# Design review: a nanobody against an archaeal Mth938-like protein

The starting design is a nanobody (VHH) that sits against the loops of an archaeal Mth938-like domain-containing protein, mainly through CDR2 and CDR3.

Target sequence: MEVEHYSFGRIRIGGRDYTSDVIVGPDFLKPNWWRKEGHRVFLEDIEEVFDLRPEVVVFGTGASGRVVVDDAVIEKLRNLGAEVIVERTDEAVKRYNKLLKAGRRVVLAAHLTC

Starting nanobody: QWQLVESGGGLVQAGGSLRLSCTASGFTFSDSDMGWYRQTAGNEREWVAFIDSYGDAHYADSVKGRFTISRDNAKNTVYLQMNSLKPEDTAVYYCAATREAARSLGTENFDYWGQGTPVTVSS

Computed backbone of the complex, before any changes:
Amino acid sequence: MEVEHYSFGRIRIGGRDYTSDVIVGPDFLKPNWWRKEGHRVFLEDIEEVFDLRPEVVVFGTGASGRVVVDDAVIEKLRNLGAEVIVERTDEAVKRYNKLLKAGRRVVLAAHLTC
Amino acid sequence: QWQLVESGGGLVQAGGSLRLSCTASGFTFSDSDMGWYRQTAGNEREWVAFIDSYGDAHYADSVKGRFTISRDNAKNTVYLQMNSLKPEDTAVYYCAATREAARSLGTENFDYWGQGTPVTVSS
């Protein structure tokens, strides 16, 4: 599923606007992606992605890059064979769409605010 | 006790300017994310502008280039400078605060709200 538009606090996917954080892939969308800490990603926050066995996971860290992805998350994804990319959300969306159009099994986990 | 008090609303002609102020008390203002919202009768509150505790500012598309949010931590005050006002900007303007990272721009993510200051832009 392609990201059609991103602006601070808003992401458009499949003709719909989402105003909370999301996880999205080629045929997968989790709206209202909630984390225990708003600017952290721990293992328990991303468990759904492990079984998808993505080739690439792109983390969008917010418009100001405030989100920190825990080293344990990066290590587990790499051990499952995924490439892990961590970028500010505007760049993360561009990279996700590029990889998706290239036929890669890519997942975007995006924080929409700071 | 938490308190947010807006001021600076009023009646202005289209093309004019207003500066809204919101003064906070009862919390550590410098650690808070701040936002401005507006509401017309019969509609939900609409996000207008956001400034995080680091001073990074963000705007709704409808006001970008016309409105400026700023903060003065020494005065516990957030401002909204509104230029090139249009009749469509007519609303009650609310100041909002959260002490934690704003997870979304939904009103449920803000812990504290002011009483609102009305702004009327006449054609």

Numbering runs sequentially along each chain, and residues belong to the nanobody unless marked as the target's. All structures and binding changes here are computed, and none has been checked by experiment.

Framework W47 and CDR2 residues F50 and H58 gather around target F8. D52 and D56 form salt bridges with target R66, while Y54 rests against it. In CDR3, A101 meets target H39, and L105 lies against target F8, G9 and T113. R103 lies along target W34 and hydrogen-bonds to the backbone of target R35 and K36.

## 1. Y54W and R103K

Together, Y54W in CDR2 and R103K in CDR3 come out far behind the starting design in the prediction. No reliable pose emerges, so the new contacts are unknown. Tryptophan adds bulk beside target R66, and lysine offers the target backbone fewer hydrogen-bond donors than arginine; either could be responsible.

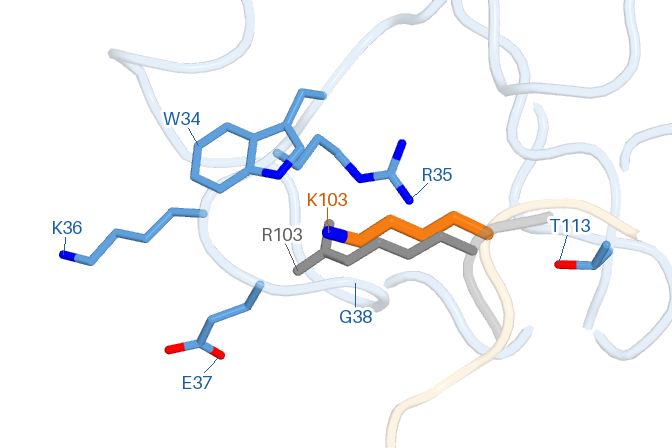
R103K, with the old side chain gray, the new one orange, and target residues including W34, R35 and K36 blue. In every panel, a dashed line is a polar contact in that particular model; a bond that most other predictions lack is treated as absent in the text.

## 2. A101Q

The CDR3 substitution A101Q comes out about level in the prediction. Glutamine keeps alanine's contact with target H39 and adds a hydrogen bond to it, without evident benefit. The starting design remains the running best.

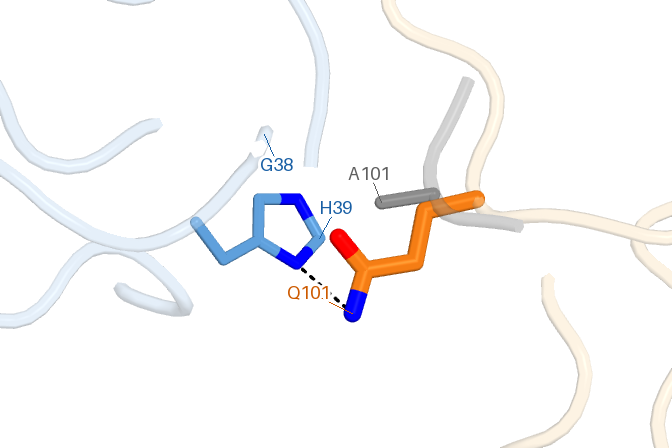
A101Q beside target G38 and H39.

## 3. D56Y and R103E

Pairing D56Y with R103E underperforms heavily in silico. The nanobody cannot be placed with confidence. Tyrosine removes a charge that pairs with target R66, and glutamate cannot donate hydrogen bonds to the target backbone as arginine does, but their separate effects are unresolved.

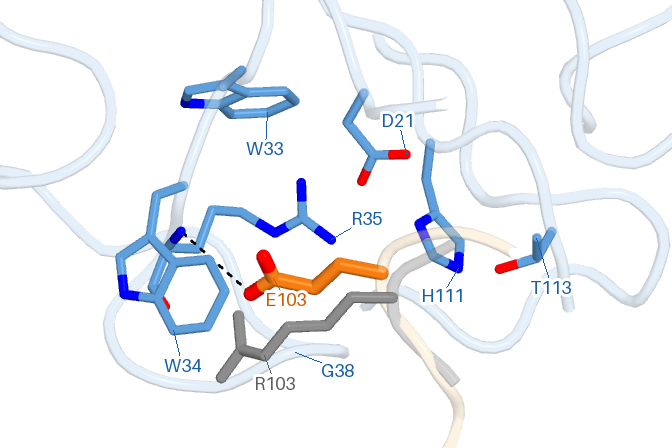
R103E with nearby target residues, including D21, W34, R35 and H111.

## 4. L105K

On its own, L105K falls far behind in the prediction. There is no dependable pose to inspect. Leucine's contacts with target F8, G9 and T113 suggest a snug, largely nonpolar site that is ill suited to a charged side chain.

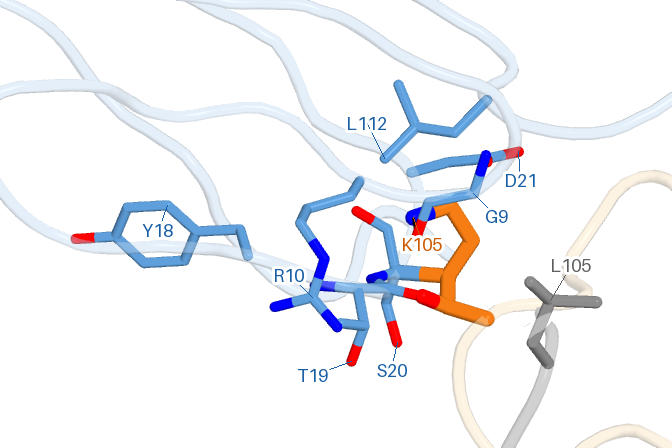
L105K with nearby target residues, including G9, R10, T19 and S20.

## 5. F50V

F50V, in CDR2, underperforms the starting design in silico. Phenylalanine reaches both F8 and C114 on the target, whereas valine reaches only F8. The shorter side chain may leave this patch underfilled, and a new contact between A101 and target G38 does not make up the difference.

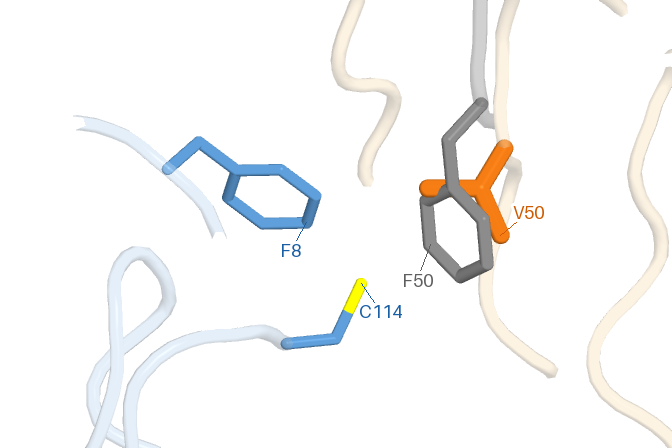
F50V beside target F8 and C114.

## 6. F50L and H58Y

F50L with H58Y comes out ahead in the prediction, and both enter the running best. Leucine, like valine, keeps target F8 and gives up C114. Where histidine meets only target F8, however, tyrosine also reaches target A63 and C114 and hydrogen-bonds to target S64. Its longer, hydroxyl-tipped side chain plausibly covers what position 50 vacates, although this step isolates neither substitution.

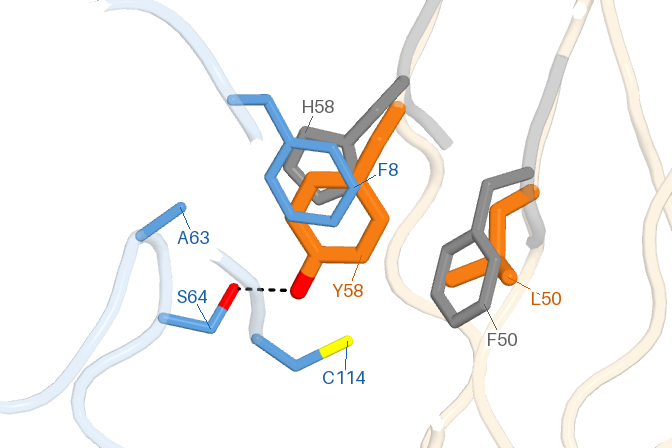
F50L and H58Y with target F8, A63, S64 and C114.

## 7. A101Q

Applied to the design carrying L50 and Y58, A101Q outperforms the running best in silico and is kept. Alanine here only grazes target H39, while glutamine hydrogen-bonds to it and settles against both it and target G38. The contrast with step 2 suggests that the CDR2 changes subtly shift the nanobody's seating, making the extra reach useful.

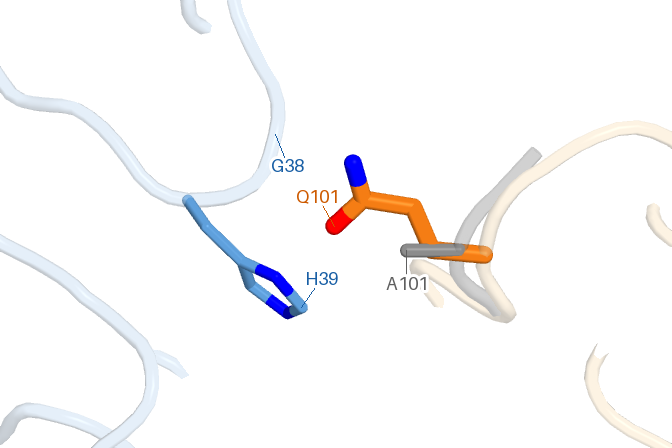
A101Q with target G38 and H39.

## 8. S104Q

S104Q, in CDR3, roughly ties the running best in silico and is not carried forward. Serine lies at the fringe of target T19, S20 and T113. Glutamine makes firmer contact with target S20, which appears to add little.

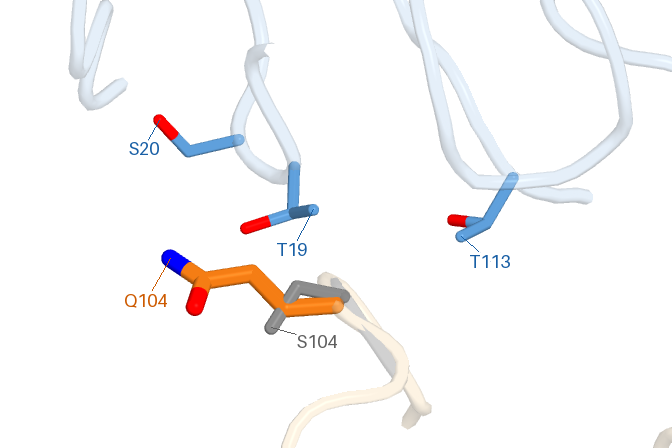
S104Q near target T19, S20 and T113.

## 9. G106D

With G106D, the design comes out ahead in the prediction and becomes the running best. Glycine has no lasting contact with the target, whereas aspartate hydrogen-bonds to target T19. That bond probably helps, and replacing a flexible glycine may also steady CDR3.

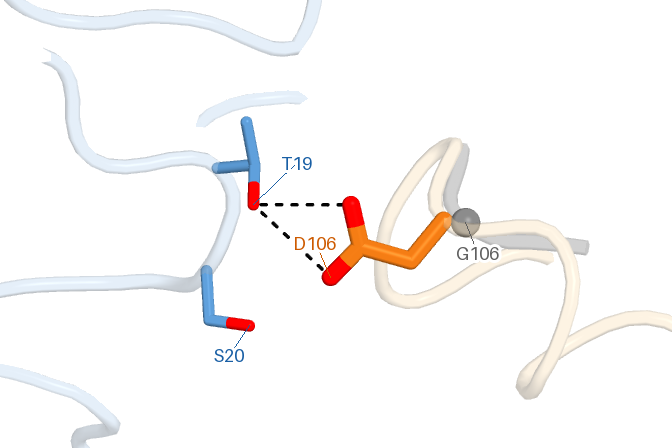
G106D beside target T19 and S20.

## 10. S104R and L105K

The combination of S104R and L105K lands far behind in the prediction. Arginine gains a hydrogen bond to target S20, but lysine only skims target F8, G9 and T113, and L50 loses target F8 as well. Given step 4, L105K is the likelier cause.

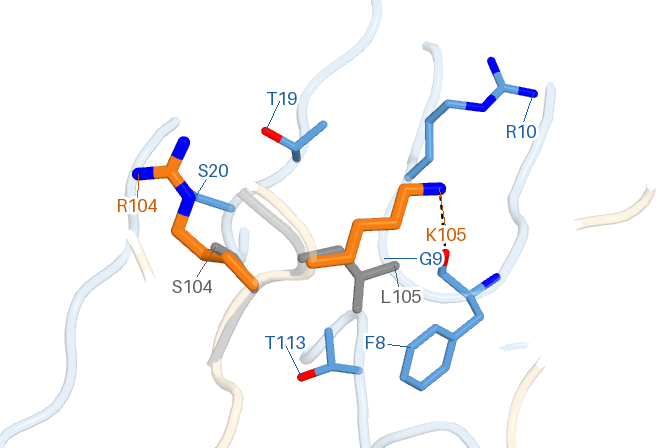
S104R and L105K with target residues including F8, G9, S20 and T113.

## 11. D56N

D56N underperforms the running best in silico. The salt bridge to target R66 disappears, leaving asparagine with only a faint contact to target S64. Because the two side chains are so similar in shape, the negative charge is probably what matters.

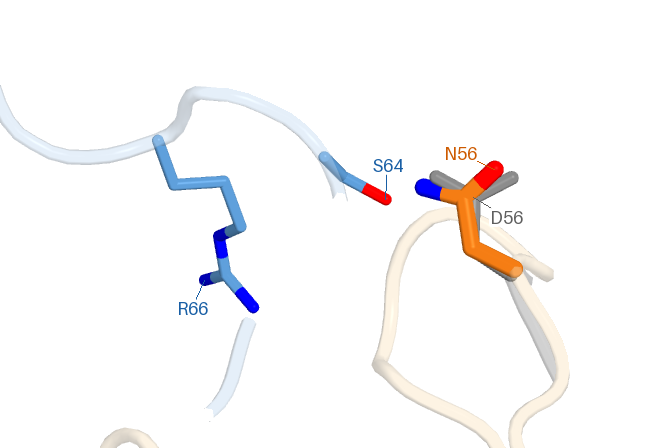
D56N beside target S64 and R66.

## 12. Y54T

Y54T comes out behind in the prediction. Threonine still touches target R66 and even adds a hydrogen bond to it, so the contacts alone do not explain the loss. An aromatic ring may simply be the better partner for arginine's flat, charged end.

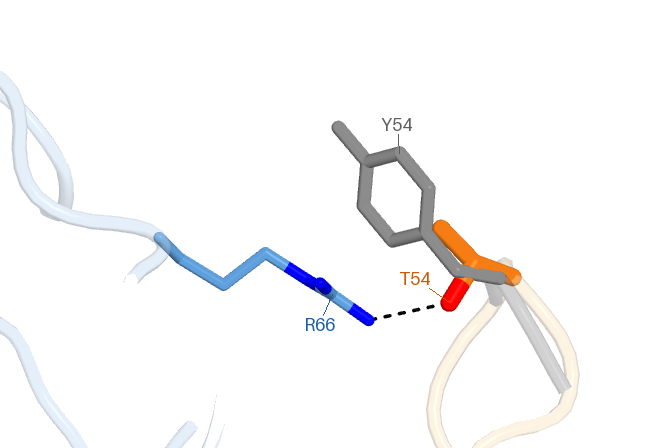
Y54T beside target R66.

## 13. L105Y

In silico, L105Y underperforms by a wide margin. Tyrosine keeps target F8 and G9 but trades target T113 for T19, and L50 again parts from target F8. Taken with the lysine results, this suggests that the site selects for leucine's size and shape as well as its nonpolar character.

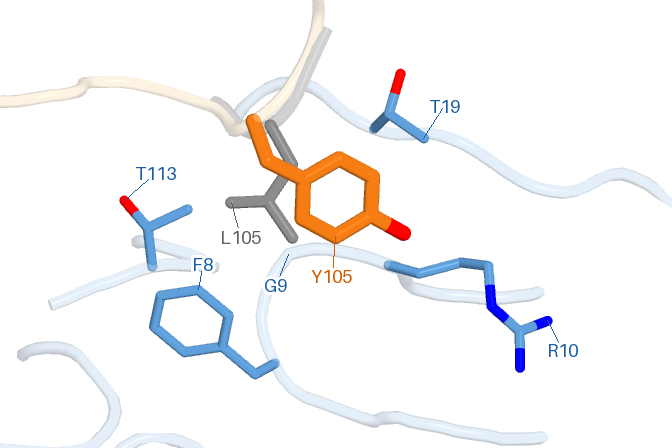
L105Y with target F8, G9, R10, T19 and T113.

## 14. D33E and Y58E

D33E in CDR1 and Y58E in CDR2 jointly come out behind in the prediction. Position 33 goes from no stable contact to a glancing one with target H39. E58 retains target F8 but loses target A63, C114 and the hydrogen bond to S64. Losing the ring looks the likelier cause, though neither substitution is tested alone.

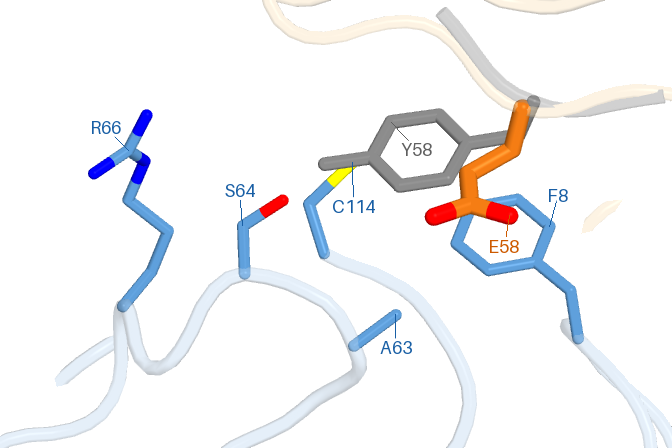
Y58E with target F8, A63, S64, R66 and C114.

## 15. Y58Q and R103Q

Y58Q plus R103Q greatly underperforms the running best in silico. Of tyrosine's partners, Q58 keeps only target F8. Q103 touches target W34 and G38 but lacks the hydrogen bonds that R103 makes in the running best, to the backbone of target R35 and, through its own backbone, to target T113. Both sets of losses may contribute, and a hydrogen bond gained between D56 and target S64 does not offset them.

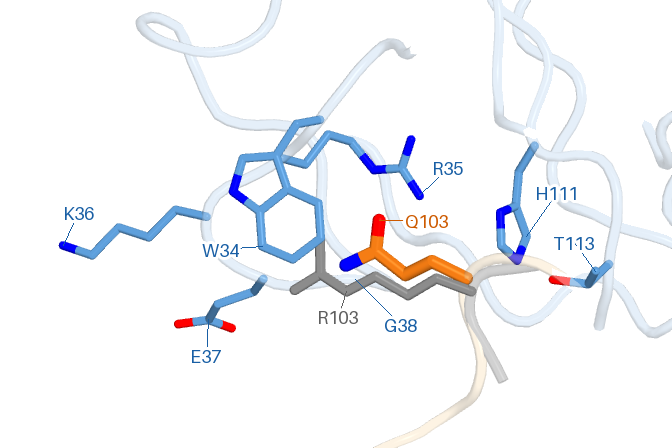
R103Q with target residues including W34, R35, G38 and T113.

## 16. Y54G and S104D

Y54G with S104D ends up far behind in the prediction. Glycine gives up the contact with target R66, and D104 only brushes target T113. Target R66 now engages D33, S53 and Q101 in place of its salt bridges to D52 and D56, and D52 also loses target C114. Removing the neighbouring ring may trigger this rearrangement, but a role for S104D cannot be excluded.

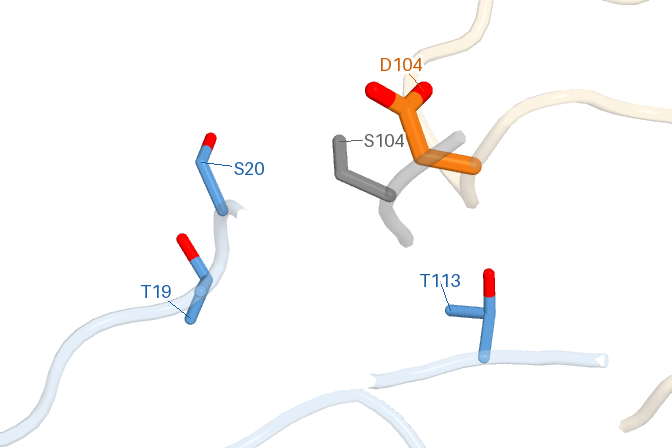
S104D near target T19, S20 and T113.

## The resulting design

The overall best is the design from step 9, carrying F50L, H58Y, A101Q and G106D. It comes out far ahead of the start in the prediction, with a confidently modelled interface.

Final nanobody: QWQLVESGGGLVQAGGSLRLSCTASGFTFSDSDMGWYRQTAGNEREWVALIDSYGDAYYADSVKGRFTISRDNAKNTVYLQMNSLKPEDTAVYYCAATREQARSLDTENFDYWGQGTPVTVSS

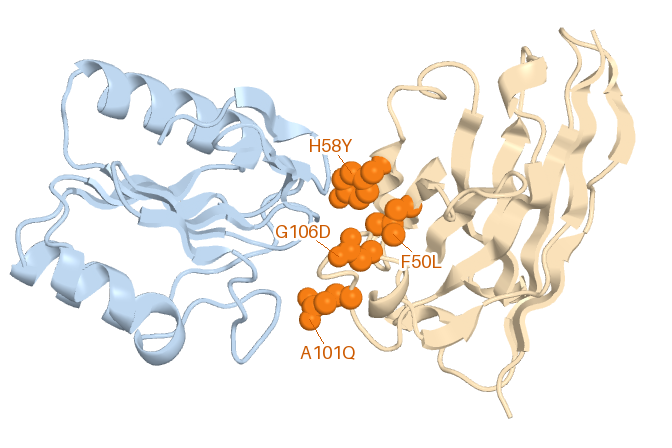
The whole final complex, with the target pale blue, the nanobody pale orange and the substituted side chains as orange spheres.

## What this target wants from a binder

The predictions favor a nonpolar cluster around target F8, supplied by W47, L50, Y58 and L105. Leucine is strongly preferred at 105 over lysine or tyrosine. At 58, tyrosine extends the cluster to target A63, S64 and C114. Leucine at 50 does well alongside it, whereas valine alongside H58 falls behind.

Around target R66, the favored arrangement is acidic side chains at 52 and 56 with a tyrosine ring at 54. Single substitutions support this at 54 and 56, while the case for D52 rests on its modelled contacts.

In CDR3, the predictions favor keeping arginine at 103 against target W34 and R35, although every replacement comes with a second substitution. They also reward hydrogen-bonding side chains at 101 and 106: glutamine toward target H39, once L50 and Y58 are present, and aspartate toward target T19. Position 104 shows no benefit from the changes tried.

The changes to avoid are adding charge or bulk at 105, neutralizing 56, removing the ring at 54 and, less certainly, replacing Y58 or R103. In these models, a new hydrogen bond helps only when the contacts around target F8 and R66 stay intact.